# A nanobody against a HicB family antitoxin

The target was a HicB family antitoxin from the Terrabacteria group, possibly a single domain of it. Its site combined a helical surface, partly acidic and partly hydrophobic, with a neighbouring strand.

Target sequence: MPKTLEQYLALPYRLEITPSEHGGFVVRYPELLGCVTQVERMEDAIPMAREILTGWLEIALEDGMDIPVPRSIDSYSGKFIIRMPKSLHRDLAERAEVEGMSLNHYAVSVLAATTPRHTGA

Starting nanobody: QVKLEESGGGSVQTGGSLRLTCAASGRTLRRYAVGWFRQAPGKEREFVSGIIPFRGRTGYADSVKGRFTISRDNAKNTVDLQMNSLKPEDTAIYYCAAVLAFFISIESDGYDYWGQGTQVTVSS

This is the structural model for those sequences.
């Protein structure tokens, strides 16, 4: 069963407002192709963002389009399963014991320390 | 992937009227902003009129306000330009253009798809 207009409007689509090279501001929802406009004043950006999002979604629903759903951190369970050699499992468990941590806590700390970060990490 | 074709051009005397049609194939224009531009010999292409997808908001160059009317027919998949009170200065090749946006650009580079153009000649 497809989402209603109200259900889509409640989703956290990313809104971008950037200066235009011709003056004013470009207002767009980058996840929704063609959901873009321009305004002269920043104070008009939010009202126009709501207007174009509503219009885009109304046309998309009427046309039966596949509408992208924004990805959020809430879509991740925080859980997954790693399959590993028995010797690695033992080594992690022994190191966690030495550190006074659960196996899970220790593994999370190692993954966090070695996961690359991009700007603003 | 939107193909645009202009029609309705021709010759008319000063004070006359013409109706240009921009017909689309390949995709519906419902989601597209559509603009009309014109180019006289030796001149740069200039904005004439435009219309956005939602609520039918329109825009006009100052030189044509009150004389030209842009309209959209989603059932026919067309955008028309009704040109009344024509003047010799309106003589040009008229082009329709489309872009997937909720904004009427007055600049040619704001549009992704263009028709081949139709000649309008207004004689004294």
């Amino acid at each position: 069963m497809p989402k209603t207009l109200e259900q889509y409007l409640a989703l956290p689509y990313r809104l971008e407002i950037t200066p235009s090279e011709h003056g004013g501001f470009v207002v767009r929802y980058p996840e929704l192709l063609g959901c873009v406009t321009q305004v002269e004043r920043m104070e008009d950006a939010i009202p126009m963002a709501r207007e174009i999002l509503t219009g885009w979604l109304e046309i998309a629903l009427e046309d039966g389009m596949d509408i992208p759903v924004p990805r959020s951190i809430d879509s991740y369970s925080g859980k997954f399963i790693i399959r590993m050699p028995k010797s690695l499992h033992r080594d992690l468990a022994e190191r966690a014991e030495v550190e006074g941590m659960s196996l899970n806590h220790y593994a999370v700390s190692v993954l966090a320390a070695t996961t690359p970060r991009h700007t603003g990490a | 992937q939107v193909k645009l074709e202009e029609s309705g051009g021709g010759s008319v005397q000063t004070g006359g009227s013409l109706r240009l049609t921009c017909a689309a194939s390949g995709r519906t224009l419902r989601r597209y902003a559509v603009g009309w531009f014109r180019q006289a010999p030796g001149k740069e292409r200039e904005f004439v009129s435009g219309i956005i997808p939602f609520r039918g908001r329109t825009g006009y160059a100052d030189s044509v306000k009150g004389r030209f009317t842009i309209s959209r027919d989603n059932a026919k998949n067309t955008v028309d330009l009704q040109m009344n009170s024509l003047k010799p200065e309106d003589t040009a090749i008229y082009y329709c253009a489309a872009v997937l946006a909720f904004f009427i650009s007055i600049e040619s580079d704001g549009y992704d798809y263009w028709g081949q153009g139709t000649q309008v000649t207004v004689s004294s």

Numbering ran sequentially along each chain, without an antibody scheme. All structures and binding changes were computational predictions rather than observations.

At the outset, the binder's CDR1 met the target around Ile59 to Met65, CDR2 lay along the helix from Glu51 to Glu58, and CDR3 reached the strand from Val36 to Gln38. Each design added replacements to the best binder so far, the working design, and was compared with it.

## The loops across helix and strand

We begin with I52F, A101F and F103R, and the predicted verdict was a large loss. The binder's Phe103 had rested against the target's Thr37 and Gln38, while Ala101 grazed Gly34 and Val36. No reliable complex emerged, so neither the added bulk nor the new charge could be singled out.

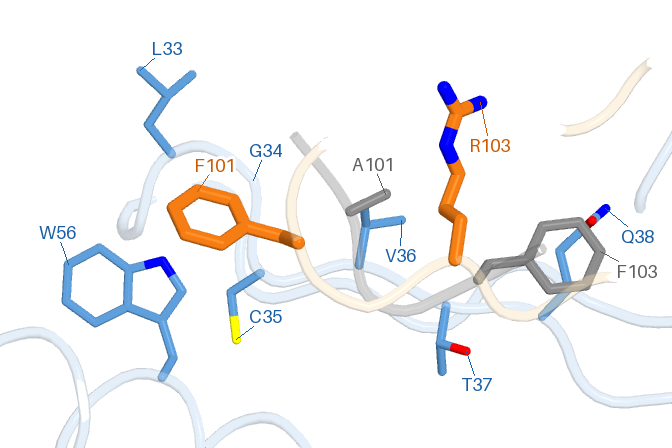
A101F and F103R near the target's Gly34 to Gln38, with old side chains gray, new ones orange and target residues blue. In every panel, a dashed line is a polar contact in that particular model; some don't hold up in repeat predictions, and the text doesn't count them.

R31H and F54T, placed in the working design, shifted predicted binding unfavorably. The binder's His31 kept the target's Ile59 and Met65 but lost arginine's hydrogen bond to the Leu33 backbone. At binder position 54, phenylalanine had covered the target's Gly55 and Glu58, whereas threonine only brushed Gly55. Both shorter side chains may have cost grip.

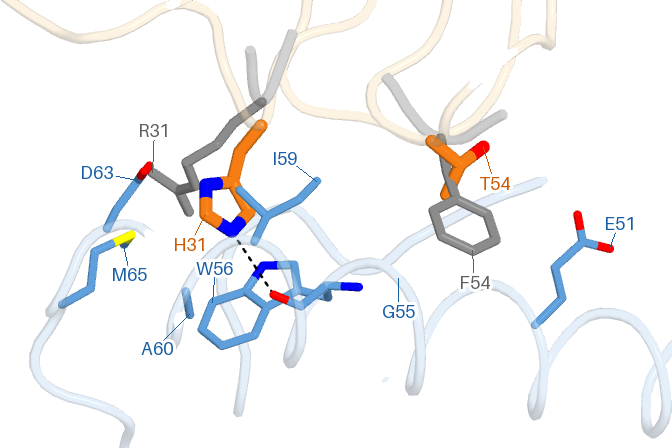
R31H and F54T near the target's Gly55, Ile59 and Met65.

F54Y with R55K appeared beneficial to predicted binding, and this became the working design. The binder's Tyr54 retained the ring's contacts, added the target's Thr54 and hydrogen-bonded to Glu58. Binder position 55 only skimmed the target's Glu51, before and after. The new hydroxyl was a plausible explanation, though the replacements were not separated.

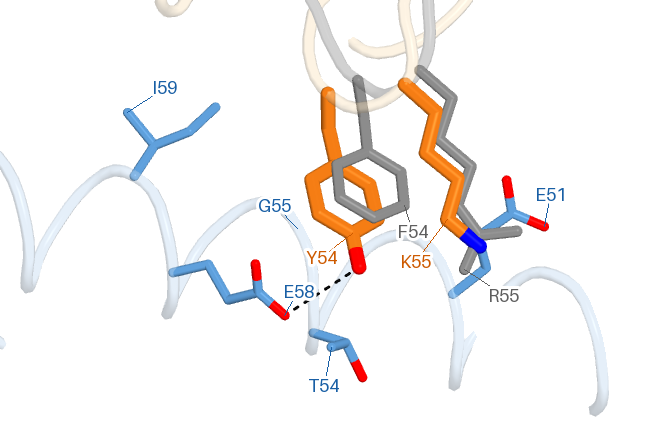
F54Y and R55K beside the target's Glu51, Thr54, Gly55 and Glu58.

Judged against that design, R31Q with D109E conferred greatly diminished predicted binding. The binder's Arg31 had engaged the target's Leu33, Ile59 and Met65, while Asp109 had no stable contact. The model could not place this variant with confidence, leaving the loss unexplained.

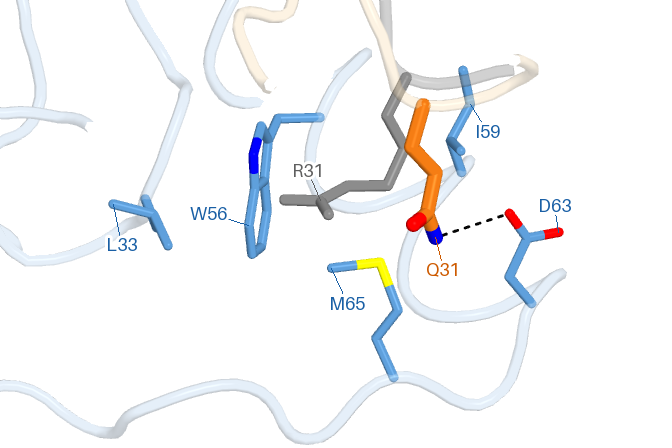
R31Q near the target's Leu33, Trp56, Ile59 and Met65.

With R30Y and F102L, the modelled hold was much looser. The binder's Tyr30, being uncharged, gave up arginine's salt bridges to the target's Glu62 and Asp63. Its Leu102 kept the backbone hydrogen bond with the target's Val36 and still touched Ile52 and Trp56, but lost Cys35, Gly55 and the bond to Thr37. The binder's Tyr54 also let go of Glu58 on the target, so the damage spanned all three loops.

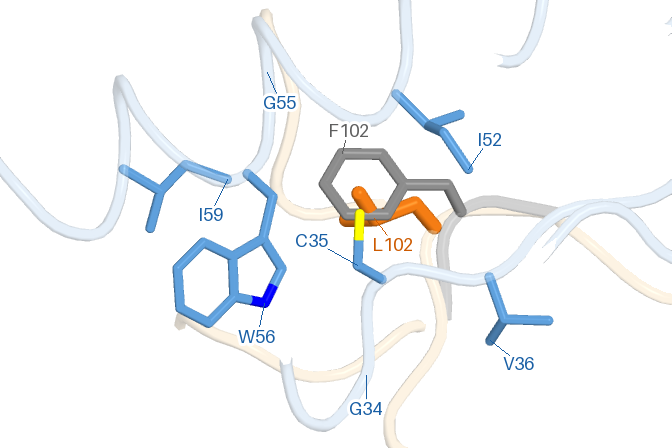
F102L among the target's Cys35, Val36, Ile52, Gly55 and Trp56.

## CDR1 and CDR3 around the target's Trp56

The design with R31Q, A33T and L100P was predicted to be about on par with the working design, and was not kept. The binder's Gln31 exchanged a hydrogen bond to the target's Leu33 backbone for one to the Trp56 backbone, and lay against Trp56, Ile59 and Met65. Its Pro100 gave up leucine's packing on the target's Leu33 and Gly34, while position 33 still made no lasting contact. Gains and losses may have cancelled.

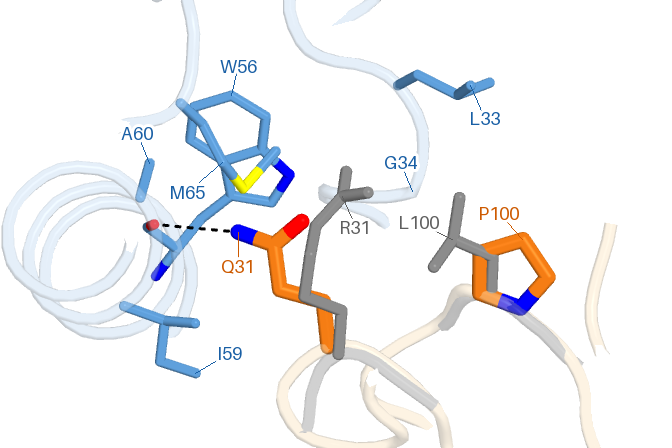
R31Q and L100P near the target's Leu33, Gly34, Trp56 and Ile59.

For R31W, F102V and F103Q, the computed verdict was a large loss. The binder's Phe102 and Phe103 had provided broad hydrophobic contact with the target's strand and adjoining helix, which a small valine and a polar glutamine would struggle to reproduce. Without a dependable structure, that remained conjecture.

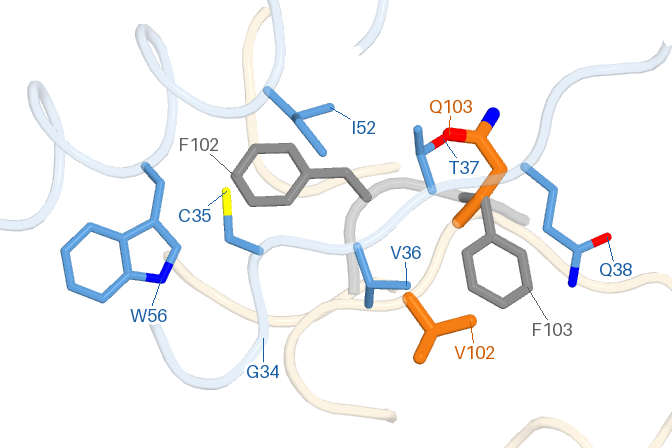
F102V and F103Q, laid onto the earlier design's pose, near the target's Val36, Thr37, Gln38 and Trp56.

R31D, L100F and F102L together shifted predicted binding sharply for the worse, again with no trustworthy placement. They put an acid near the target's Asp63, added bulk beside Gly34 and removed the ring against Trp56. Any of these could have contributed.

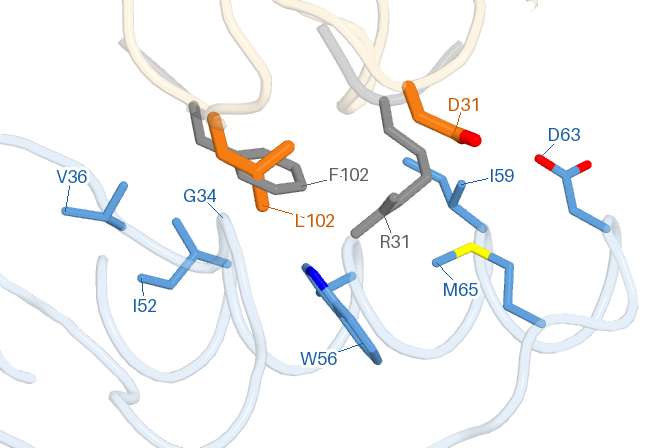
F102L and R31D near the target's Ile52, Trp56, Ile59 and Asp63.

R31Q, I52T and L100P appeared beneficial in the prediction, and all were carried forward. The binder's Gln31 again bonded to the target's Trp56 backbone, and Pro100 only grazed Gly34 and Val36. Binder position 52 had no persistent contact as either residue, yet nearby Tyr54 gained the target's Ile59 and Lys55 settled against Glu51. Since the similar design with A33T instead of I52T had been neutral, Thr52 may have helped seat CDR2, or Thr33 may have masked a benefit.

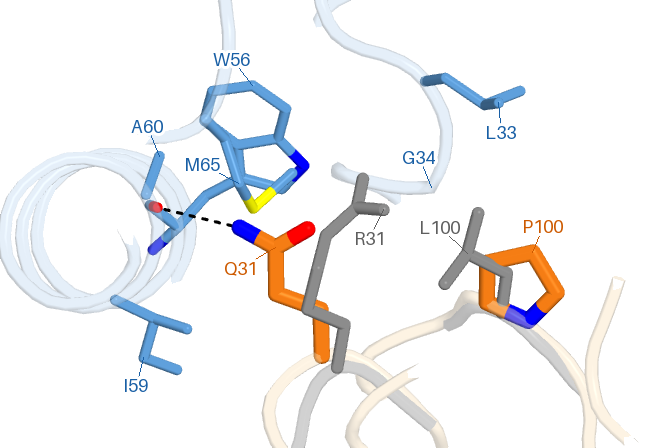
R31Q and L100P beside the target's Leu33, Gly34, Trp56 and Met65.

## CDR2 on the helix, CDR3 on the strand

Judged against this new working design, Y54F with F103L conferred diminished predicted binding. The binder's Tyr54 had spanned the target's Glu51, Thr54, Gly55, Glu58 and Ile59. Phenylalanine kept only Glu51 and Gly55, suggesting that the hydroxyl's bond to Glu58 had helped position the ring. The binder's Leu103 also traded the target's Gln38 for Val36.

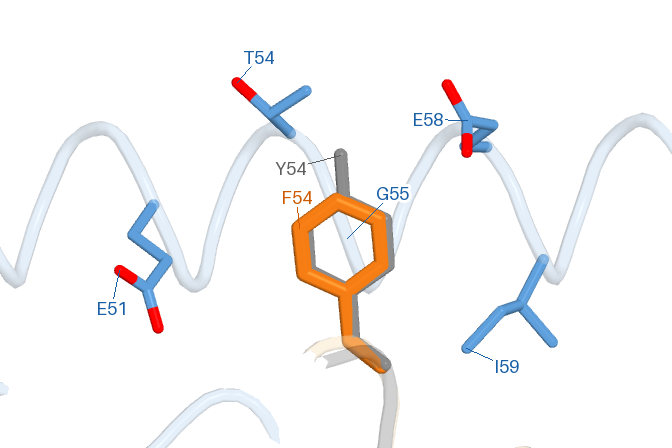
Y54F against the target's Glu51, Thr54, Gly55, Glu58 and Ile59.

The replacements Y54L and F103I made the modelled hold much looser. The binder's Ile103 preserved contact with the target's Thr37 and Gln38, but Leu54 reached only Glu51, which the binder's Lys55 released. Glycine leaves an exposed patch on a helix, and a flat ring probably covered the target's Gly55 better than a branched chain could.

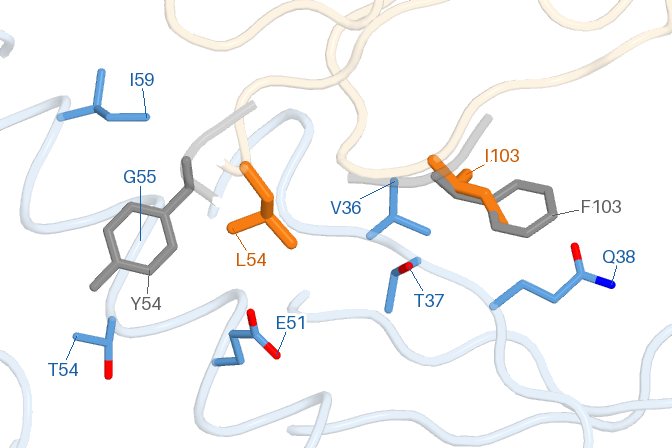
Y54L and F103I near the target's Thr37, Gln38, Glu51 and Gly55.

The design with Y54F, R57K and F102T was likely far weaker, according to the model. It altered the binder residues that had bonded to the target's Glu58, formed a salt bridge with Glu51 and nestled against Trp56, respectively. No convincing complex was found to apportion the loss.

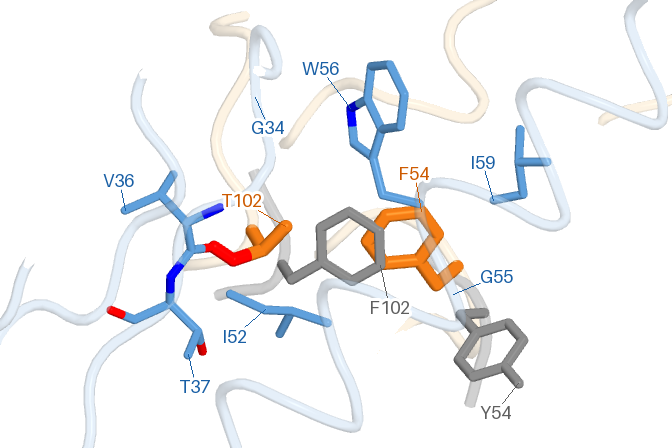
F102T and Y54F near the target's Val36, Ile52, Gly55 and Trp56.

For Y54F, A101S and F103R, the predicted verdict was a large loss. The binder's Phe54 again held only the target's Glu51 and Gly55, and its Gln31 lost the bond to Trp56. Its Ser101 touched as lightly as alanine had, while Arg103 retained the target's Thr37 and Gln38 and added a backbone bond with Val36. That addition evidently did not compensate.

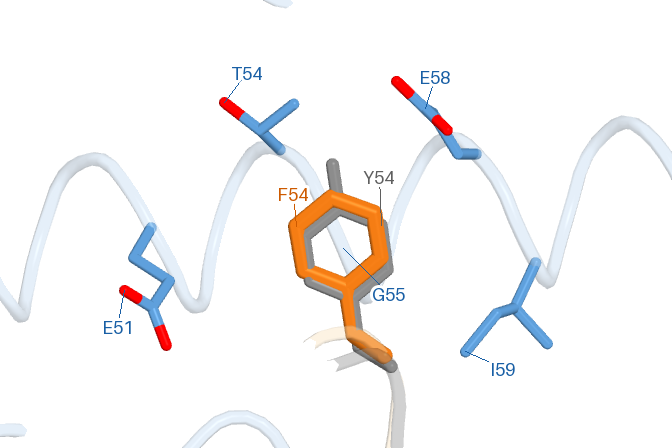
Y54F beside the target's Glu51, Gly55 and Glu58.

R57G and F103R, placed in the working design, shifted computed binding very unfavorably. Glycine at binder position 57 erased the salt bridge to the target's Glu51, and the neighbouring Tyr54 and Lys55 lost some packing. The binder's Arg103 hydrogen-bonded to the target's Gln38 but approached the target's Arg28, where like charges probably repelled.

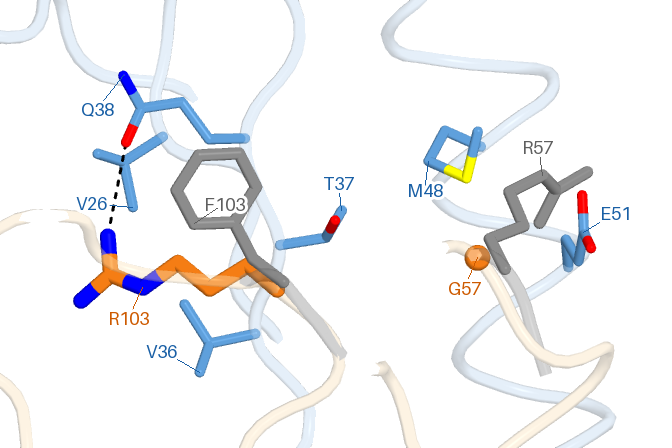
F103R and R57G near the target's Thr37, Gln38 and Glu51.

Y54L with A101G appeared strongly detrimental to predicted binding. The binder's Gly101 skimmed the target's Gly34 and Val36 as alanine had, whereas Leu54 again retained only Glu51, and Lys55 disengaged. The recurring pattern pointed to the missing tyrosine, although glycine might also have made CDR3 more flexible.

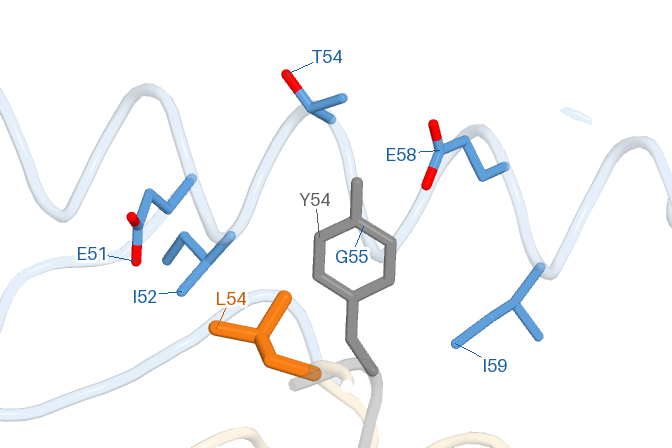
Y54L near the target's Glu51, Thr54, Gly55 and Glu58.

Against the working design, R27H, Y54E and R57K conferred greatly diminished predicted binding. The binder's Glu54 replaced extensive packing with a negative charge near the target's Glu51, a likely repulsion. Its Lys57, though still positive, did not maintain arginine's salt bridge there, and His27 lost a faint touch on the target's Met65.

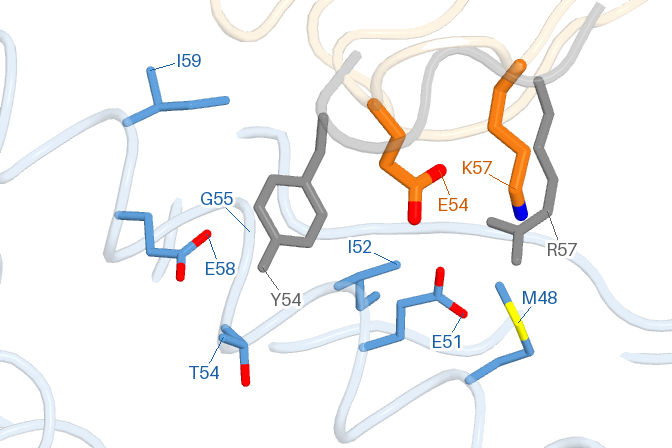
Y54E and R57K near the target's Glu51, Gly55 and Glu58.

With Y54R, R57K and F102Y, the expected hold was much looser. Arginine at binder position 54 might have seemed suited to the acidic helix, but it removed the ring, while Tyr102 brought a hydroxyl toward the target's hydrophobic Ile52 and Trp56. The complex was too uncertain to test either explanation.

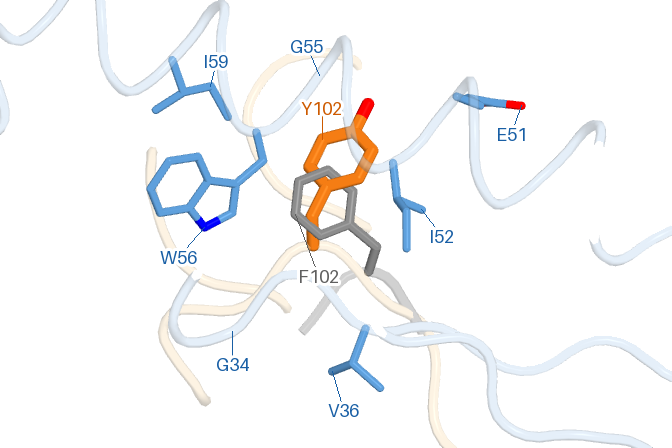
F102Y among the target's Val36, Ile52, Gly55 and Trp56.

## The interface as a whole

The best design overall carried R31Q, I52T, F54Y, R55K and L100P. It was predicted to bind far better than the starting nanobody, with a confidently modelled interface.

Final nanobody: QVKLEESGGGSVQTGGSLRLTCAASGRTLRQYAVGWFRQAPGKEREFVSGITPYKGRTGYADSVKGRFTISRDNAKNTVDLQMNSLKPEDTAIYYCAAVPAFFISIESDGYDYWGQGTQVTVSS

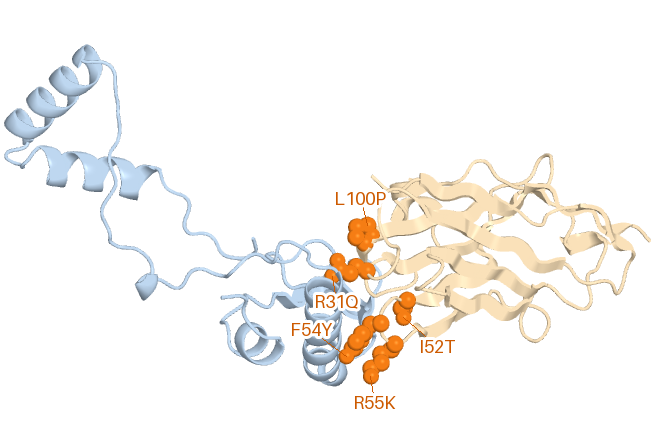
The final complex, with the target pale blue, the binder pale orange and side chains that differ from the start as orange spheres.

So what did this target want? The predictions favored aromatic rings over the helix and strand, flanked by positive charges. On the binder, that meant Tyr54 covering the target's Gly55 and bonding to Glu58; Phe102 lying against Ile52 and Trp56 while its backbone paired with the strand; and Phe103 resting on Thr37 and Gln38. The binder's Arg30 suited the target's Glu62 and Asp63, and its Arg57, with Lys55 alongside, suited Glu51. Its polar Gln31 reached the target's Trp56 backbone, but accompanied a gain only together with Thr52 and Pro100.

The predictions disfavored designs that gave up the tyrosine at binder position 54, especially for leucine or a charged residue, replaced either phenylalanine at 102 and 103, or lost the arginines at 30 and 57. Because replacements always came in groups, these preferences remained inferences from combinations.